The target is the antitoxin Xre/MbcA/ParS-like toxin-binding domain-containing protein from Cyanophyceae.

Target sequence: MNALPLLAKEPALPIFTGGSISLKKLAEFMGVDRSVLAKIIQRDVRTVERDIASQSVGKRLQPLVYALKMLFELTNGDRDEIQRWLREPLIEWRGLSPLDCLTADKIDAVVNLVERIYHADSAGY

Starting minibinder: RLDLIFPHHRKFYESQGAPEYLAELLEIEAEYNERMGEIEAEYYEKLAELGEAAADEILAEYLRKADKLDAKFLKKIHKLKREHLEEVARNQ

Co-folded model of the target and the binder:
Amino acid sequence: MNALPLLAKEPALPIFTGGSISLKKLAEFMGVDRSVLAKIIQRDVRTVERDIASQSVGKRLQPLVYALKMLFELTNGDRDEIQRWLREPLIEWRGLSPLDCLTADKIDAVVNLVERIYHADSAGY
Amino acid sequence: RLDLIFPHHRKFYESQGAPEYLAELLEIEAEYNERMGEIEAEYYEKLAELGEAAADEILAEYLRKADKLDAKFLKKIHKLKREHLEEVARNQ
Repeated sequence: MNALPLLAKEPALPIFTGGSISLKKLAEFMGVDRSVLAKIIQRDVRTVERDIASQSVGKRLQPLVYALKMLFELTNGDRDEIQRWLREPLIEWRGLSPLDCLTADKIDAVVNLVERIYHADSAGY
Repeated sequence: RLDLIFPHHRKFYESQGAPEYLAELLEIEAEYNERMGEIEAEYYEKLAELGEAAADEILAEYLRKADKLDAKFLKKIHKLKREHLEEVARNQ
């Protein structure tokens, strides 16, 4: 049975084109408008419309990509669950959602939260 | 909160063909969601009653209760998985 030699046992985070971050796929994956993604990366929306992240945009996005990889693993690849979580007002943040934090240049807060959950789940084995 | 981790644990037991372990995980999840919902409801009720002057104290109490519940339920989730893995090892 070799009809699918490229089928990974776990699906990869679907935001890349040719090894580079596709900003359009990232926006689609997160369920956000391109203007919202532009705000997250602090660039003009035309940067998102050009699609392929430059080296500088890619470096800015690395913490977000790291958090999304952990979320992808925790949710077993459930895009809808990730998108719902991104919009959930958190009491911890007095009603701000993870998406609110991302657009307010607080990506590190989102990473720390996801990382804490991810490692807590891993540590009990 | 722990709501993020239940999907991959459910999938794990489904992939193992372990319906009794899956059933117990679902009971753990249901109890967790109920108890967390009560803690969250208490937060909003106290905030509405006591207002912004008490907001820091009300938030701190929420965090203590939520963290304690998460720790308790994480132990339950990990114990269940360890029991399953030990059973699998015995049956090999």

All structures and binding effects described here come from computation, not from experiment.

The first mutant, Y21H+A60D, changes binder residues in helices 2 and 3 that have no steady contact with the target. The score is essentially unchanged. Neither new side chain engages the target either, and the starting design remains the current lead.

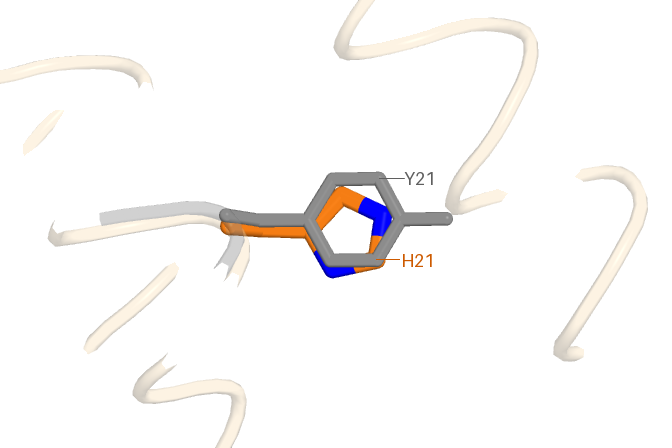
Y21H has no target residue near enough to draw; in the close-ups, old side chains are gray, new ones orange and target residues blue. Throughout, dashed lines are the polar contacts of just the one model drawn; the text goes by what most predictions agree on, which may be fewer bonds.

H9F replaces a helix 1 histidine that hydrogen bonds to the target's D121. It is predicted to weaken binding greatly. Phenylalanine only grazes D121, and neighboring contacts rearrange. A ring with no hydrogen bond donor probably leaves that carboxylate poorly satisfied.

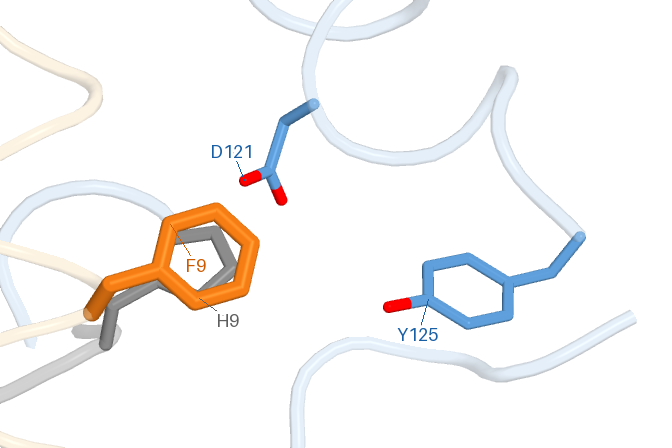
H9F with target residues D121 and Y125.

H9R+H78R changes the same histidine along with H78 in helix 3, which lies against the target's D121 and G124 and hydrogen bonds to the D121 backbone. This mutant is inferior by the score. R9 bonds to the target's Y125 instead, and R78 keeps only G124. Despite their complementary charge, the arginines may be too long to engage D121 from here, though their effects cannot be separated.

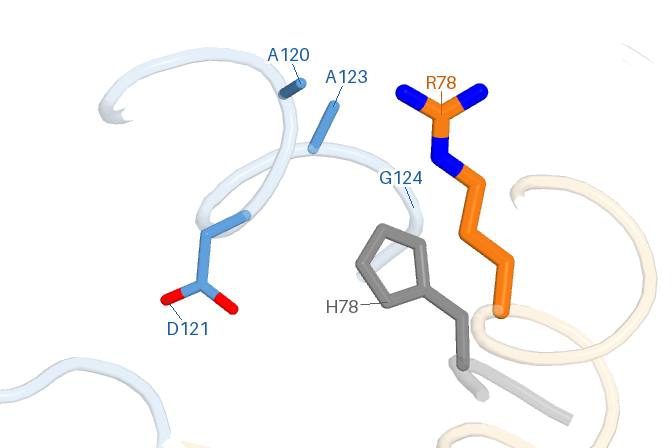
H78R with target residues A120, D121, A123 and G124.

H8 in helix 1 rests against the target's L74, shares a backbone hydrogen bond with it, and also bonds to D121. Mutating it to tyrosine, H8Y, is predicted to diminish binding. Y8 gives up these interactions for the target's L6 and N76, suggesting that the larger ring does not fit where histidine sits.

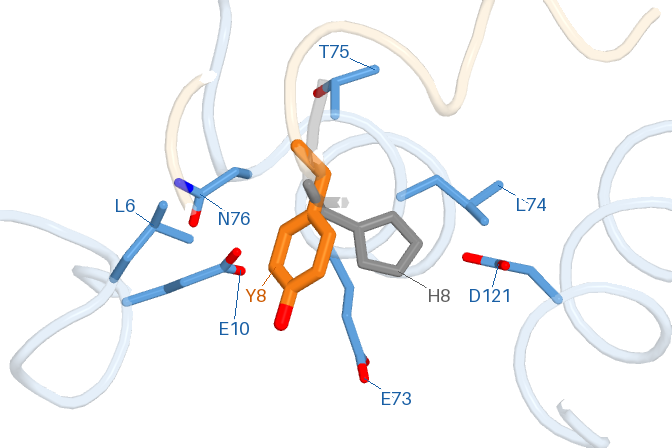
H8Y with target residues including L6, L74, N76 and D121.

L74F enlarges the binder's own L74, a helix 3 residue in contact with the target's A120. By the model, the mutant is less likely to bind. F74 keeps A120 and also reaches D121, where its bulk may crowd a carboxylate better served by polar partners.

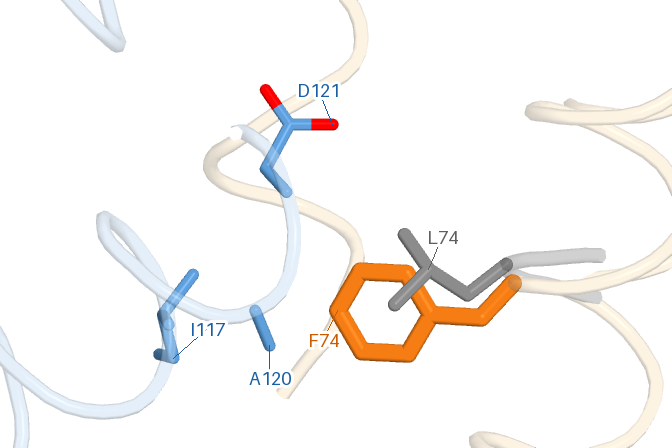
Binder mutation L74F with target residues I117, A120 and D121.

L59Y+Y62F alters two helix 3 residues that cover a target loop, with L59 touching I91 and R94, and Y62 touching I91. The pair is predicted to weaken binding. The old contacts survive, and Y59 even adds a hydrogen bond to the backbone of the target's E92, so the contacts do not explain the loss.

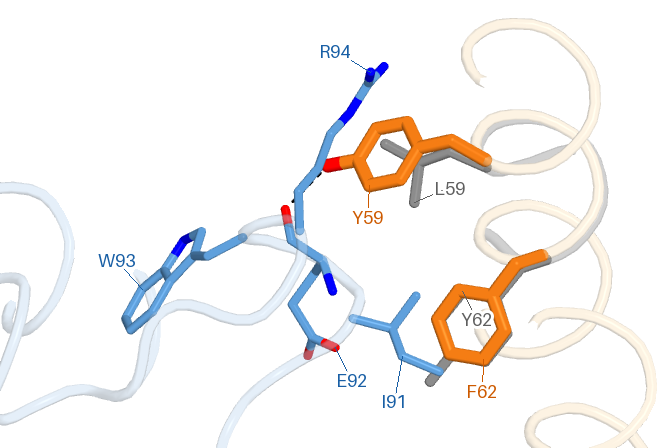
L59Y+Y62F with target residues I91, E92, W93 and R94.

Y44L+Y62D replaces tyrosines in helices 2 and 3 that both press against the target's I91. The mutant is far inferior by the score, and the model can no longer place it reliably on the target. Removing both rings while introducing a charge plausibly dismantles the hydrophobic cradle around I91.

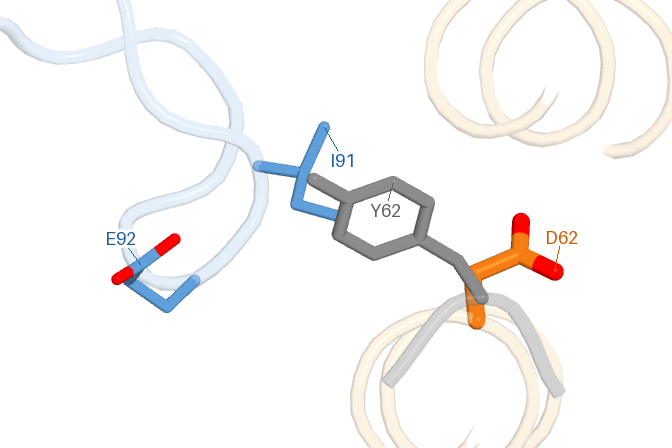
Y62D with target residues I91 and E92.

At the binder's N-terminus, R1H+D3H changes an arginine salt-bridged to the target's E92 and an aspartate close to the like-charged E81. Predicted binding stays about level. H1 hydrogen bonds to E92 and meets the target's L90, L113 and I117, while H3 makes only glancing contacts. Gains and losses may cancel, or this end may matter little. The starting design is still the current lead.

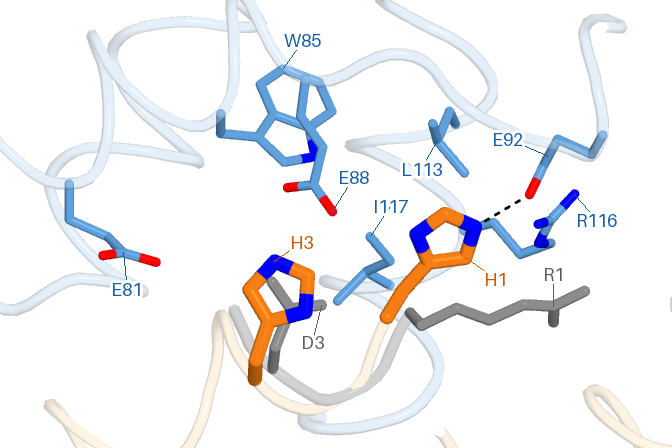
R1H+D3H with target residues including E81, W85, E88, E92, L113 and I117.

L4D+K11H changes two helix 1 residues: L4, nestled against the target's L71, W85 and I117, and K11, which touches N76. It is predicted to diminish binding. The pose shifts, D4 ends up near the target's E88, H11 finds no steady partner, and H8 and H78 lose their hydrogen bonds to D121. The hydrophobic patch probably cannot accommodate a carboxylate.

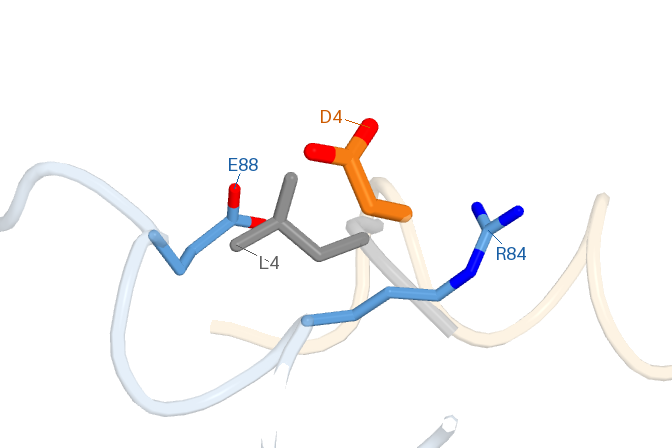
L4D with target residues R84 and E88, with the old binder laid onto the new pose.

L4I+K11H changes the same leucine on the hydrophobic patch and the same lysine beside the target's N76. This mutant is superior by the score and becomes the current lead. I4 keeps the target's W85 and I117 and trades L71 for T75, while H11 hydrogen bonds to N76. Since K11H is common to both mutants, the contrast argues for a hydrophobic residue at position 4, but it does not tell us which mutation supplies the gain over the start.

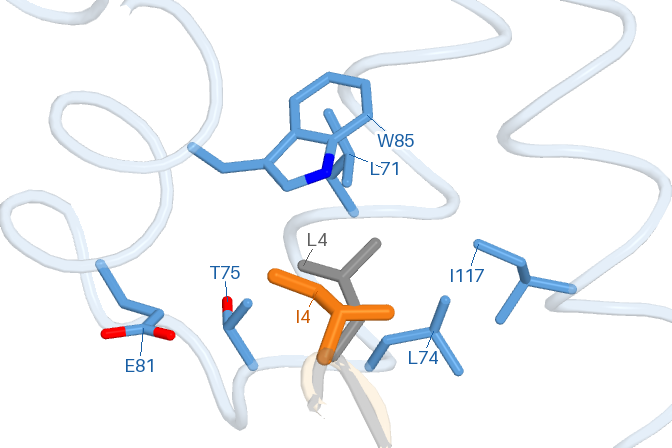
L4I with target residues L71, L74, T75, E81, W85 and I117.

P7F replaces a helix 1 proline that touches the target's T75. It is predicted to strengthen binding and is carried forward into the current lead. F7 spreads across the target's T75, D78 and E81. Nearby, I4 moves from T75 to the target's L74 and I5 gains I117 and A120, although H8 loses its backbone hydrogen bond. The ring likely covers more surface, and removing proline may also let the helix settle differently.

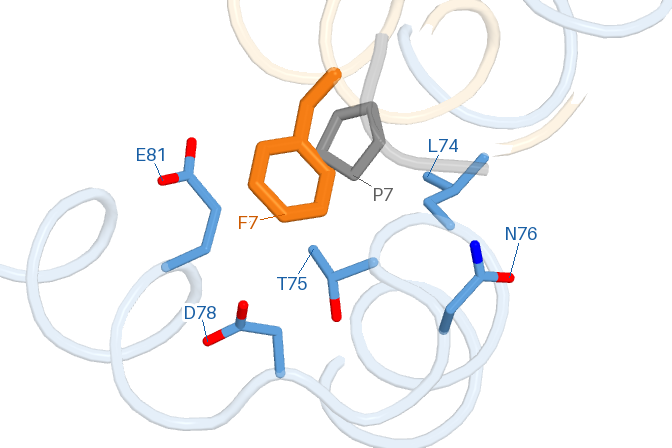
P7F with target residues L74, T75, N76, D78 and E81.

L74Q puts a polar side chain in place of the binder leucine that meets the target's A120. By the model, this mutant is much less likely to bind. Q74 scarcely reaches A120, and I5 loses that contact too. Together with L74F, this suggests that the site needs a hydrophobic residue of about leucine's size.

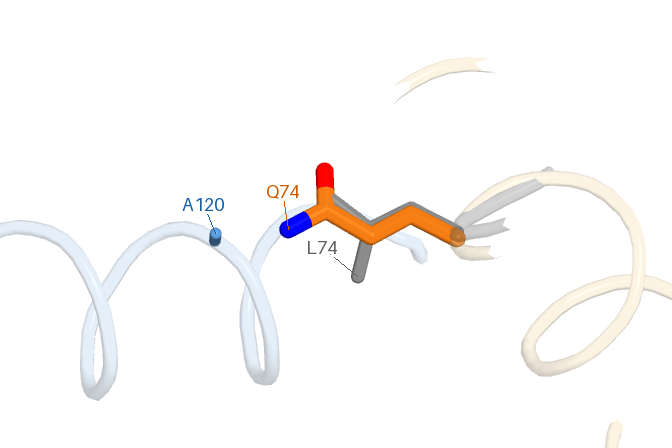
Binder mutation L74Q with target residue A120.

I5N+Y44D removes an isoleucine lying against the target's I117, A120 and D121, and a tyrosine that contacts I91. The combination is predicted to weaken binding. N5 hydrogen bonds to D121 and the I117 backbone, but D44 has no steady partner and H78 loses its bond to the D121 backbone. The new polar interactions apparently do not repay the hydrophobic contact lost across the two sites.

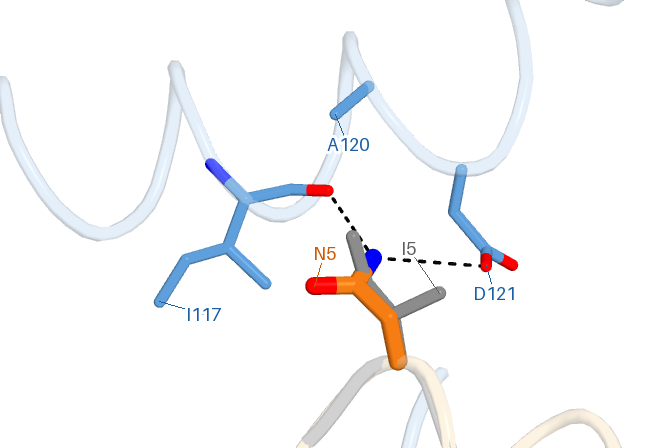
I5N with target residues I117, A120 and D121.

In I4P+R82E, the outgoing isoleucine contacts the target's L74, E81, W85 and I117, while the helix 3 arginine only brushes G124. The mutant is inferior by the score. P4 keeps the hydrophobic partners but loses E81, and E82 makes no steady contact. Proline may fill the site less well, or the added negative charge may be unwelcome near this acidic surface.

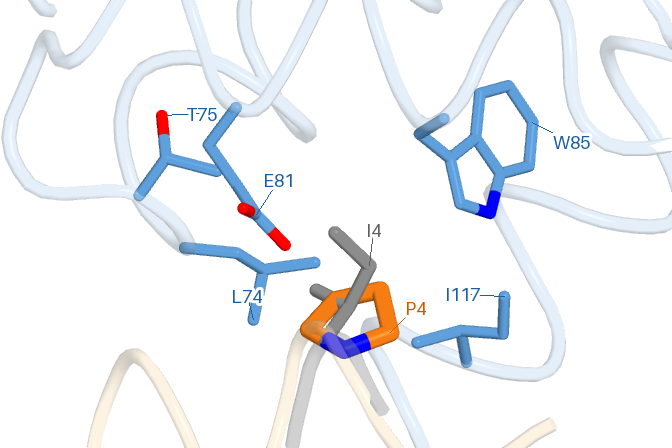
I4P with target residues L74, T75, E81, W85 and I117.

L63N changes a helix 3 leucine that leans on the target's E92. The score hardly moves. N63 makes only a faint contact with E92, so this interaction seems to contribute little, and the current lead stands.

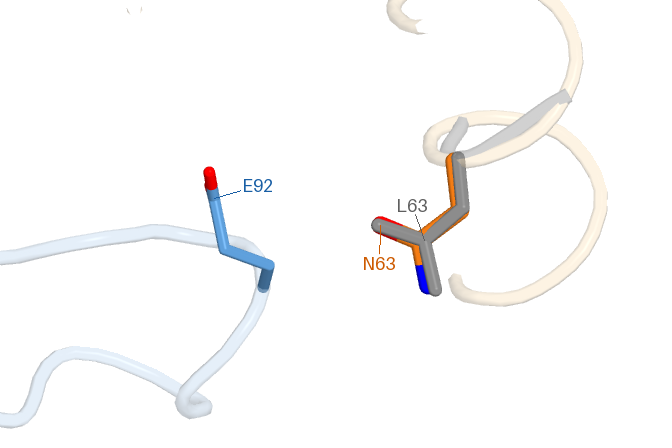
L63N with target residue E92.

D3E+L63M changes that leucine beside E92 again, along with the aspartate near the target's E81. Predicted binding is about the same, and neither mutation is kept. M63 maintains the E92 contact, and E3 merely exchanges one like-charged neighbor for another, the target's E88. Both positions appear tolerant.

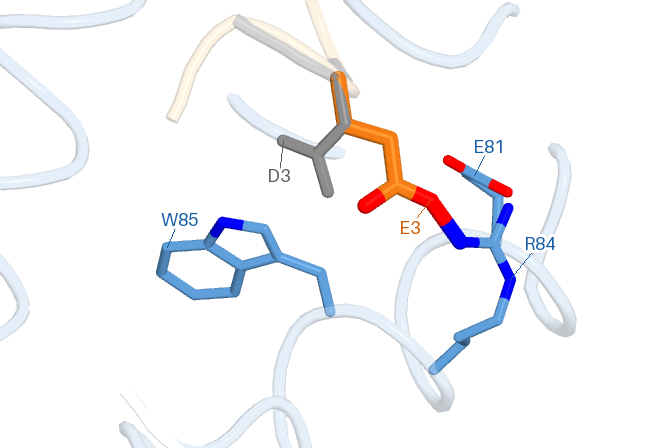
D3E with target residues E81, R84 and W85.

R1A+F7A trims an arginine that now only skims the target's E92 and the phenylalanine covering T75, D78 and E81. It is predicted to diminish binding. A1 has no steady contact and A7 has only slight ones, although the binder's R10 gains a salt bridge to E81. Loss of the ring is the likelier cause, given the earlier P7F result, but this mutant does not isolate it.

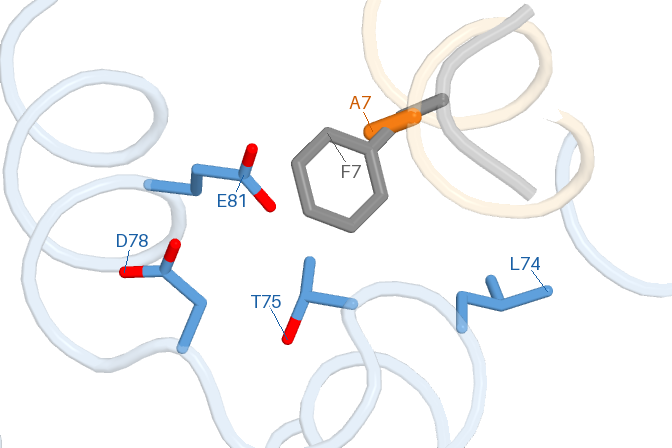
F7A with target residues L74, T75, D78 and E81.

The best design overall is therefore L4I+P7F+K11H. It is far superior to the starting design by the score, and its interface is modelled with confidence.

Final minibinder: RLDIIFFHHRHFYESQGAPEYLAELLEIEAEYNERMGEIEAEYYEKLAELGEAAADEILAEYLRKADKLDAKFLKKIHKLKREHLEEVARNQ

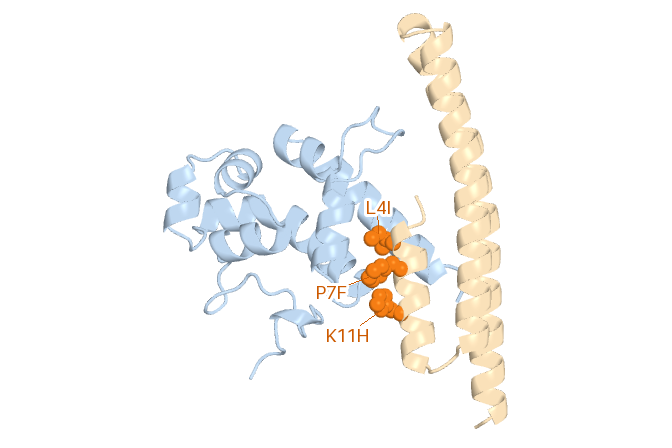
The final complex, with the target in pale blue, the binder in pale orange and side chains that differ from the start as orange spheres.

For this target, the predictions favor a binder whose first helix offers hydrophobic side chains: isoleucine at position 4 against the target's L74, W85 and I117, isoleucine at 5 against I117 and A120, and phenylalanine at 7 across T75, D78 and E81. Around the target's D121, they favor histidines at binder positions 8, 9 and 78, which supply compact hydrogen bonding, with leucine at 74 against neighboring A120. The target's I91 is best left enclosed by the binder's Y43, Y44, L59 and Y62, with D56 paired to the target's R94, though Y43 and D56 are untested. Binder positions 1, 3 and 63 look permissive, and H11 has no steady contact in the final model.

The changes to avoid, by these predictions, are charged or polar residues at the hydrophobic sites, tyrosine at 8, phenylalanine at 9 or 74, and arginines at 9 and 78 together. An extra hydrogen bond or salt bridge does not by itself promise stronger predicted binding.